An antibody Fv against an archaeal RNA polymerase

A protein surface made of charged side chains and exposed strands is already comfortable in water. A binder has to replace the hydrogen bonds it takes away from that water, accommodate both positive and negative charges, and cover whatever nonpolar surface lies between them. That was the problem at this site on an archaeal DNA-directed RNA polymerase, of which the sequence here may be just one domain.

The target: MEVKIINDEKSSLDIEIASVTLAEVLRVYANNAGAKVSVWKREHPTKNPILHIEADNAKKVLKDAIKNLEKEIDSAVTDFKKLK

The starting Fv: VH: QVQLVQSGAEVKKPGSSVKVSCKASGGSFSYERYSWVRQAPGQGLEWMGGIVPAFRVANYAQKFQGRVTITADESTSTAYMELSSLRSEDTAVYYCARGNSELSKSRSLLAVWGQGTLVTVSS VL: AIRMTQSPSSVSASVGDRVTITCRASQGIDNRLAWYQQKPGRAPKLLISTASILQSGVPSRFSGGGSGRGFTLTISSLQLEDFATYYCQQVYSLPITFGQGTKVEIK

The predicted pose of the binder on its target:
């Protein structure tokens, strides 16, 4: 999956993400991690979404969002292994 | 080639409002930050705020919070700055300026500037 | 907000002189600094981005340096068209802030 940084400021981060599903998941997790603003938009239906995050430290918020998502995935993998 | 063309000079009375327009041409409008910077006679540059039109998120310098409203119209590729409760100290040239995401990973870089709009506040 | 402090406030110089302007940030901003030139009655013009990268069409006598908190703009051999006011700006964090300006004048 490709991720491209469009705007990289301490308080404002824009990331082009090749997955609408991942953009929406990260939007939610960034909001839960304390973003002041977490939204995404596509320029056109055939273009990748751009995720826009504002926070006192936008990269830290995104890092925490990703870490929490990984933790939830790891937990789900563990639970699925128990089904066998 | 991106160009920013601002509305013309204005003379205003104290207590009134002014709305300055900034029309962009020659490039993408919606995903760049459009900032407003003012300069009083003989003074330095002072950032007032800015907007990224696609997200409709405006940010303001604390000094202007509550008096300034920054908006954008994607259909006309035009950004606006409205300053209310004008005082004589608001006499200044008001510039719009935008980033260039092809040149910089920071939308705060002011790569392209409008010609400026003189706003004079006098009774 | 990140305070940007320029020095000197003004400099008197002759054509051919080497001029150095400094800009200090109140906190570390990596290389996230821009320099602008403004002539009377004109909009500012971007000269340098990322502390040291000259913009297209800017003469090579202009150079920028520094990182962290301390930055310089150098004009190696001053020309008549370089008499102007120069501003630094951090591009690290909102709110956007500028230095107070340095006026370069004819001696």

All the structures and binding effects that follow were computed, and none was measured. Numbering runs sequentially along each chain rather than by an antibody scheme. Binder residues carry the label VH or VL, and the others belong to the target.

The starting model met the target in two main regions. VH Y31 and VH F55 lay on a patch formed by target V39, K41, E43, I50 and H52. CDR-H3, VH R33 and the light chain gathered around the polar stretch from target N7 to D14. Each mutant was built on, and compared with, the best design up to that point, which we call the parent sequence.

1. The VH Y31->F mutant was predicted to be a stronger binder than the parent sequence. This CDR-H1 tyrosine had packed on target E43 and I50 and made a hydrogen bond to the E43 backbone. Phenylalanine gave up that bond, but its ring now lay against target K41 and R42 as well. Elsewhere, target K41 lost its hydrogen bond to the VH A54 backbone and its salt bridge with VH E74, and VH S106 stopped packing on target E9. Long charged side chains have nonpolar stems, and covering them with a plain ring may have been worth more than the lost bonds. The change was carried forward.

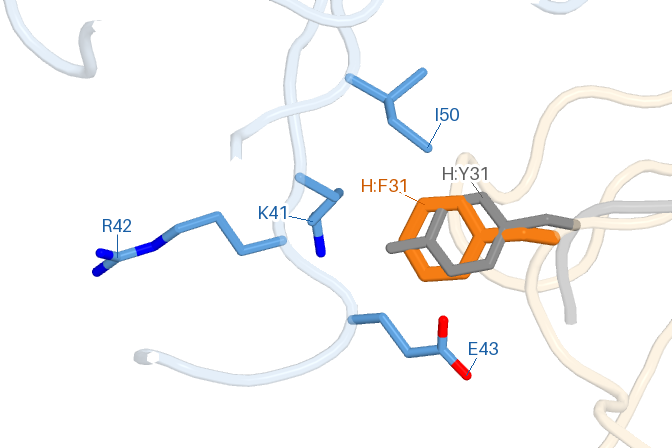
VH Y31->F beside target K41, R42, E43 and I50, with the old side chain in gray, the new one in orange and target residues in blue. Only one of the repeated predictions is pictured each time, with dashes for its possible hydrogen bonds; the text goes by what most predictions agree on, which may be fewer bonds.

2. VH A54->P likely made the binder looser, judging by the model. The alanine in CDR-H2 had only grazed target K41, whereas proline packed against it. The added contact does not explain the loss. Proline restricts the backbone, so it may have strained the loop that presents the neighboring VH F55.

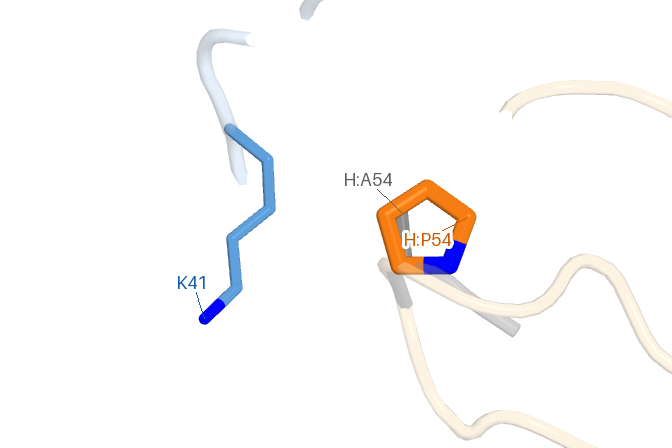
VH A54->P with target K41.

3. According to the prediction, VH F55->S made the binder far worse at holding the target. The phenylalanine had rested on target V39, K41, I50 and H52, and with serine the complex could no longer be modelled reliably. A small hydroxyl side chain cannot cover such a broad, largely nonpolar patch, which suggests that this CDR-H2 ring was an anchor.

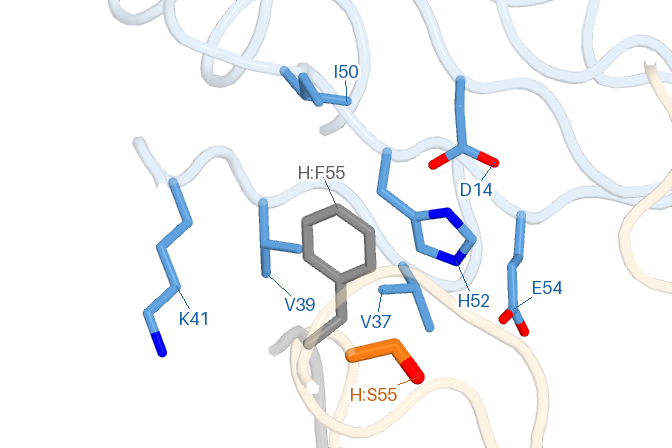
VH F55->S with target V39, K41, I50, H52 and nearby residues.

4. Set against the parent sequence, VH S28->R + VH F55->Q + VH K105->F came out far worse in predicted binding. In the parent, VH S28 had hydrogen-bonded to target E43, VH F55 had covered its patch, and VH K105 had packed on target I5 while pairing its backbone with that of D8. No trustworthy arrangement emerged for the mutant. Losing the ring again could have been enough, although the three changes could not be separated.

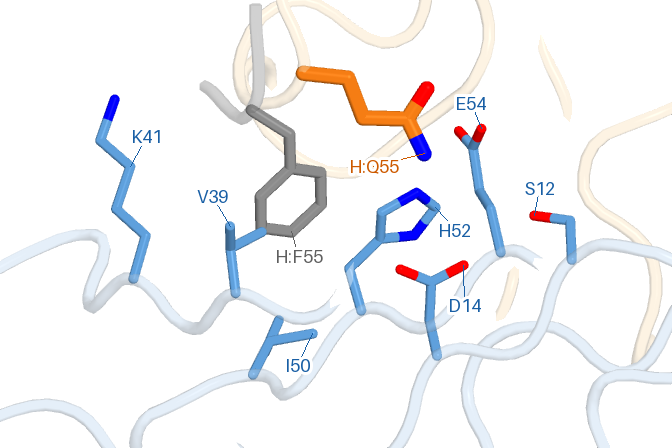
VH F55->Q with target V39, K41, I50, H52 and nearby residues.

5. The VH K105->R mutant was essentially no different from the parent sequence in computed binding. Arginine kept both the packing on target I5 and the backbone hydrogen bond to D8, though the VH R107 backbone lost its bond to target E9. This CDR-H3 position seemed to work through its main chain and some side-chain bulk, which either residue could supply. Lysine stayed.

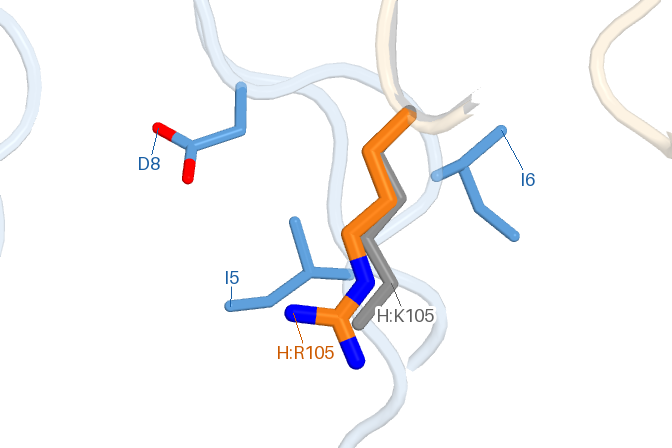
VH K105->R with target I5, I6 and D8.

6. VH S108->W likely left a far looser binder, as modelled. This CDR-H3 serine had hydrogen-bonded to target E9 through both its backbone and its side chain. With tryptophan, the Fv found no dependable placement on the target. Serine can hold its hydroxyl and main chain close to one carboxylate, and a larger side chain probably disturbed that close fit.

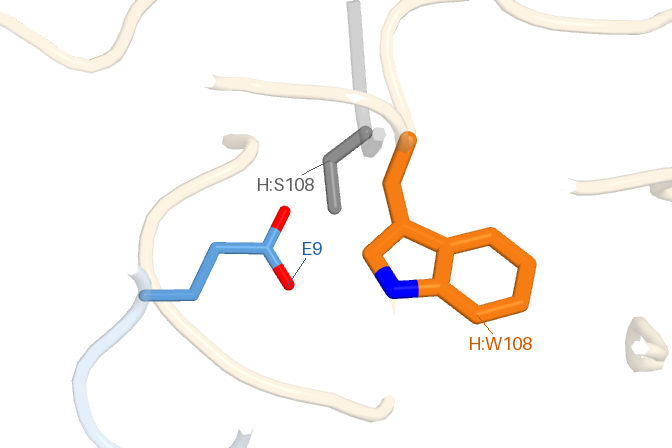
VH S108->W with target E9.

7. The prediction was that VH R33->S + VH A54->Q + VH S108->Q made the binder much worse at holding the target. VH R33 had formed a salt bridge with target E9 and a hydrogen bond to S12, VH S108 had also held E9, and VH A54 had sat at the edge of target K41. The mutant gave no credible complex. Altering two partners of the same glutamate was a plausible cause, but no single change could be blamed.

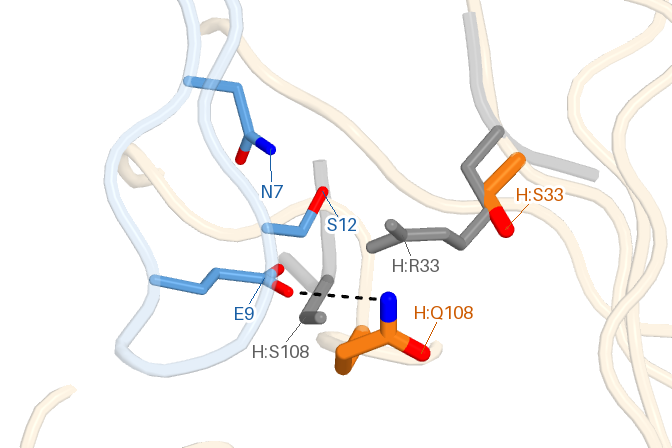
VH S108->Q and VH R33->S with target N7, E9 and S12.

8. Compared with the parent sequence, VH S30->N + VH S106->N + VL S93->D came out better in predicted binding. VH position 30 had no steady contact before or after. VH S106 had hydrogen-bonded to target E9, while asparagine only skimmed target I6 through E9. In CDR-L3, VL S93 had scarcely reached target K10 and S11, but aspartate packed on K10 and hydrogen-bonded to both the backbone and side chain of S11. Meanwhile, the VH R107 backbone lost its bond to target E9, and VL R32 stopped packing on target D8. A carboxylate is a good acceptor for a loop offering such donors, so VL D93 was the most visible source of the gain, though it was never tested alone. All three changes were carried forward.

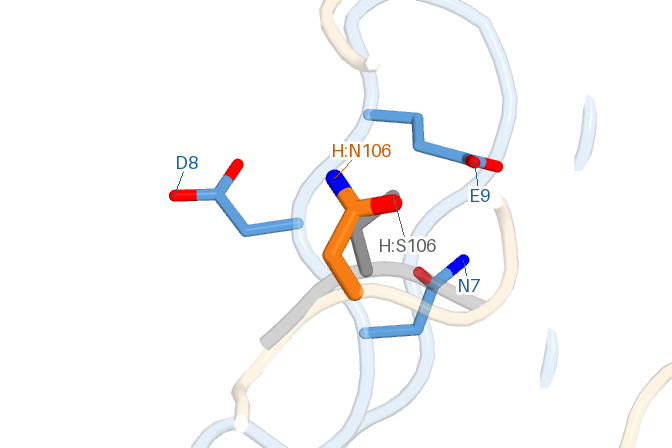
VH S106->N with target N7, D8 and E9.

9. The VH K105->H mutant was predicted to bind about as well as the new parent sequence. Histidine, like lysine and arginine, packed on target I5 and preserved the backbone hydrogen bond to D8. Because histidine is mostly neutral, a positive charge appeared unnecessary here. Lysine was again retained.

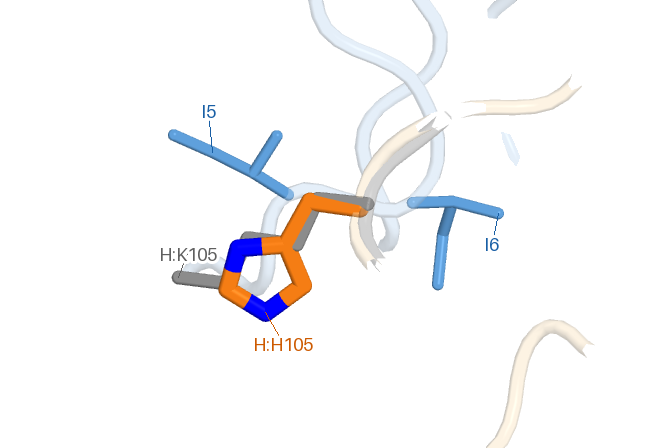
VH K105->H with target I5 and I6.

10. In the model, VH S28->A + VL R32->P + VL D93->H likely made the binder far looser. VH S28 had by now only brushed target E43, and alanine made no steady contact. Proline in CDR-L1 lost the arginine's salt bridge with target D8 and its hydrogen bond to the D8 backbone, while also removing a positive charge near target K59. Histidine still packed on target K10 but lost the bonds to S11. The heavy chain regained bonds from VH R33 to target S12, VH E74 to target K41 and VH R107 to target E9. These apparently could not make up for the light chain's combined losses.

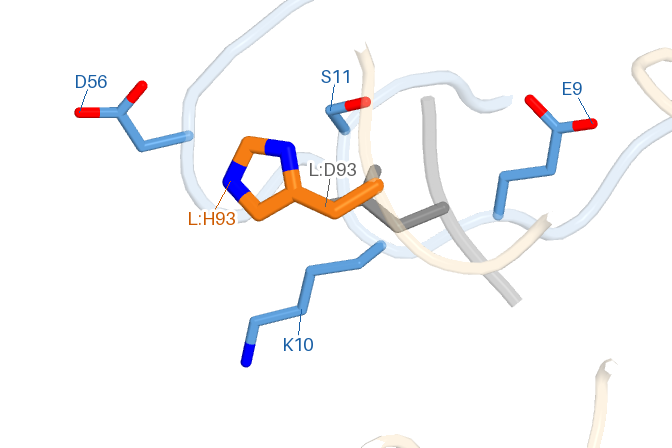
VL D93->H with target E9, K10, S11 and D56.

11. According to the prediction, VH F29->D made the binder no better or worse at holding the target. Neither residue at this CDR-H1 position had a steady contact. VH A54 and VH E74 recovered their bonds to target K41, while VH V57 stopped packing on target V37. Those shifts either balanced or mattered little, and the phenylalanine stayed.

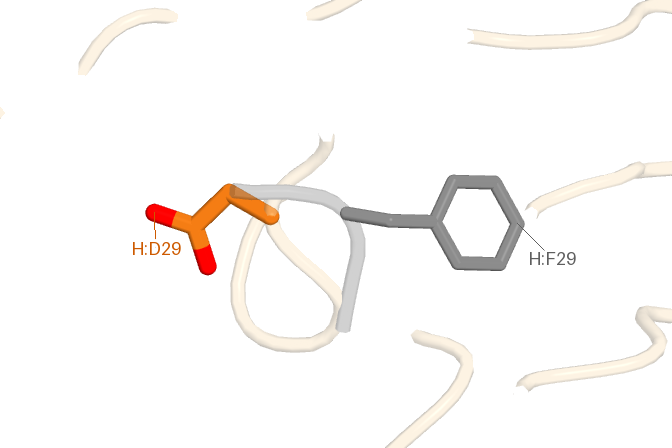
VH F29->D, with no target residue close enough to be drawn.

12. Measured by predicted binding, VH A54->L + VL R32->L + VL D93->P fell far below the parent sequence. The changes put bulk where VH A54 had just reached target K41, and removed the side chains that bonded to target D8 and S11. No reliable pose remained. Leucine and proline side chains cannot make those polar bonds, which may explain the loss, though the change in CDR-H2 could also have contributed.

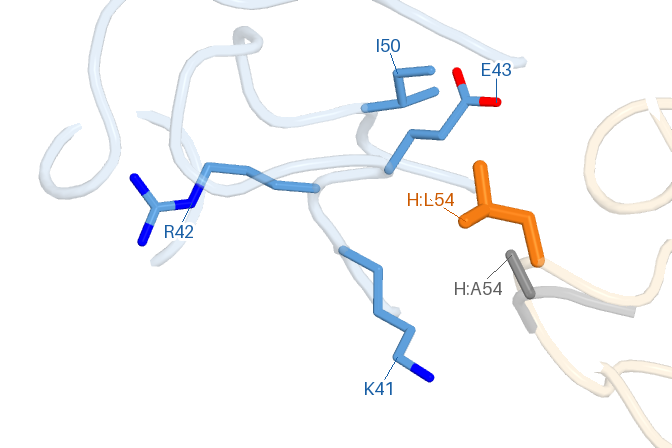
VH A54->L with target K41, R42, E43 and I50.

13. The VH S108->N + VL D93->A + VL L94->P mutant was computed to be a far weaker binder than the parent sequence. VH S108 had held target E9, VL D93 had engaged target K10 and S11, and VL L94 had lightly touched target E9, S11 and S12. The model could not place this mutant with confidence. All three changes bore on one short stretch of the target, so this mutant alone could not apportion the damage.

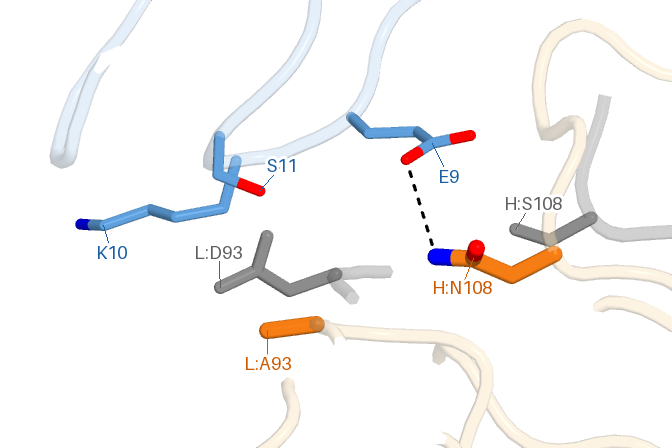
VH S108->N and VL D93->A with target E9, K10 and S11.

14. VH R33->G + VH N59->V + VH S101->H likely made the binder much looser, by the calculation. Glycine abolished the salt bridge with target E9, and valine replaced a hydrogen bond to target E54 with a glancing contact. Histidine in CDR-H3 packed on target I6, which serine had hardly reached, and VH A54 and VH E74 regained their bonds to target K41. Taking partners away from two carboxylates probably outweighed these gains, although neither loss was tested separately.

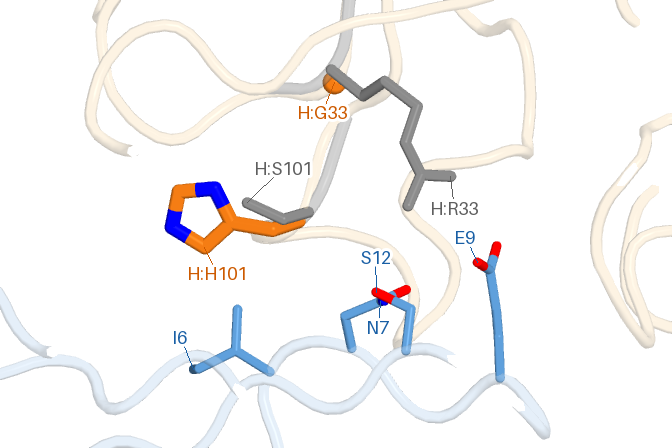
VH R33->G and VH S101->H with target I6, N7, E9 and S12.

15. The prediction was that VL Y92->L made the binder neither better nor worse at holding the target. This CDR-L3 tyrosine had packed on target K10 and shared a backbone-to-backbone hydrogen bond with it. Leucine lost the packing but kept the bond, suggesting that the main chain mattered more than the ring. Tyrosine remained in the parent sequence.

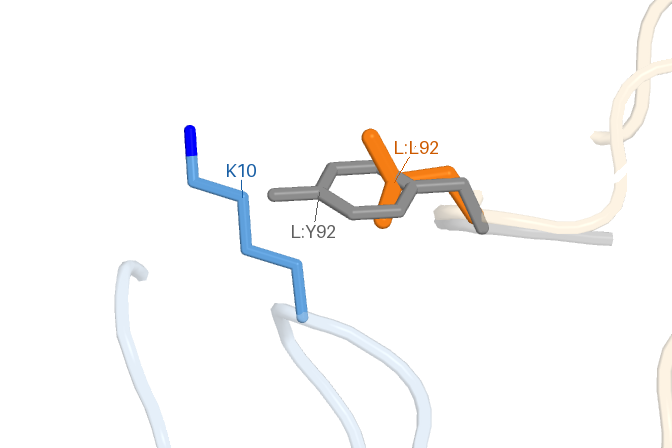
VL Y92->L with target K10.

16. Against the parent sequence, VH S108->N on its own came out far worse in predicted binding. Asparagine still hydrogen-bonded to target E9, but the bond from its backbone was gone. Even a modestly larger polar residue thus seemed unable to reproduce serine's close fit. This agreed with the tryptophan result, and it meant that this change could have been sufficient to spoil mutant 13.

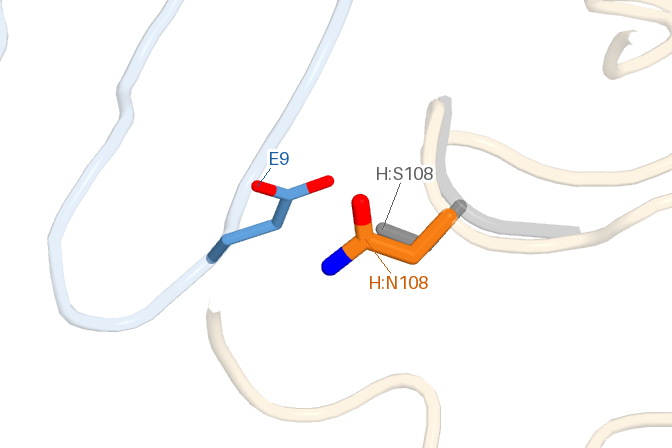
VH S108->N with target E9.

17. The VL V91->A mutant was predicted to be a stronger binder than the parent sequence. Both valine and alanine at this CDR-L3 position made only marginal contact with target E9, so the contacts do not explain the gain. A smaller side chain may have eased the packing of nearby loops, but that is conjecture. The change was carried forward.

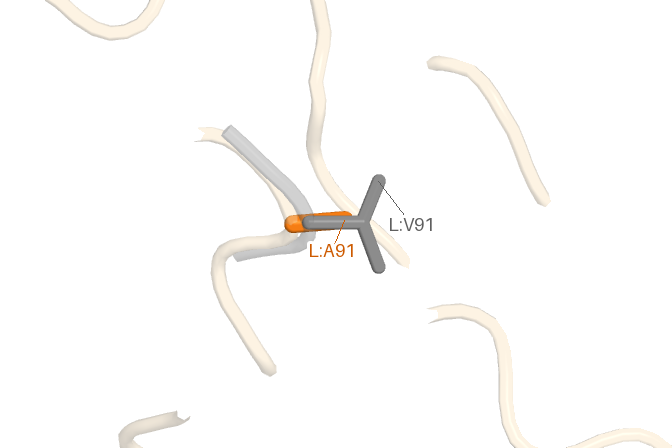
VL V91->A, with no target residue close enough to be drawn.

18. VL N31->D likely made the binder neither tighter nor looser in the model. Neither residue at this CDR-L1 position touched the target steadily, and the added negative charge found no partner there. The asparagine stayed.

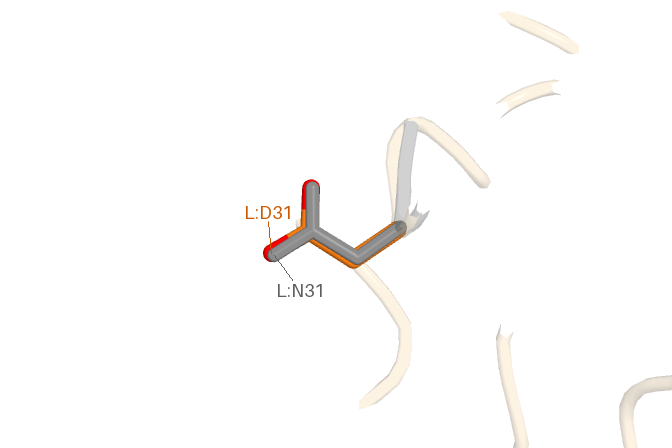
VL N31->D, with no target residue close enough to be drawn.

The best design overall was mutant 17, which carried VH S30->N + VH Y31->F + VH S106->N + VL V91->A + VL S93->D. It was predicted to bind far better than the starting Fv, and its interface was modelled with confidence.

Its sequence: VH: QVQLVQSGAEVKKPGSSVKVSCKASGGSFNFERYSWVRQAPGQGLEWMGGIVPAFRVANYAQKFQGRVTITADESTSTAYMELSSLRSEDTAVYYCARGNSELSKNRSLLAVWGQGTLVTVSS VL: AIRMTQSPSSVSASVGDRVTITCRASQGIDNRLAWYQQKPGRAPKLLISTASILQSGVPSRFSGGGSGRGFTLTISSLQLEDFATYYCQQAYDLPITFGQGTKVEIK

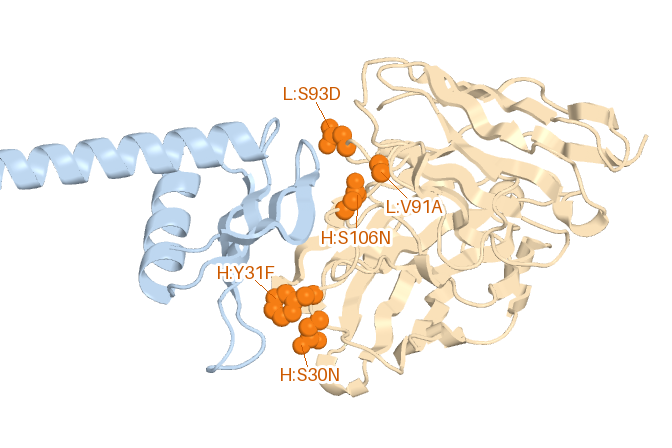
The whole final complex, with the target in pale blue, the binder in pale orange and the side chains that differ from the start as orange spheres.

What did this target want from a binder? On the patch around target V39, K41, I50 and H52, the predictions favored nonpolar rings, with phenylalanine at VH 55 and phenylalanine over tyrosine at VH 31. Beside them, alanine was preferred to proline at VH 54.

On the polar stretch, the predictions favored closely fitted partners for the carboxylates. The clearest requirement was a small serine at VH 108 for target E9. The best design also paired VH R33 with target E9, VL R32 with target D8, VH R107 with target D14, VH N59 with target E54 and VL D93 with target K10 and S11. VH R107 was never varied, and the others were varied only in combination, so their individual worth was less certain. VH 105 and VL 92 tolerated substitutions that preserved their backbone hydrogen bonds, and alanine was preferred to valine at VL 91.

The predictions argued against replacing the VH F55 ring with a polar side chain, enlarging VH S108, or stripping several polar partners at once. Extra packing on target K41 or I6 did not rescue mutants that carried such costs or stiffened CDR-H2, and adding negative charge at VH 29 or VL 31, away from the contacts, brought no predicted benefit.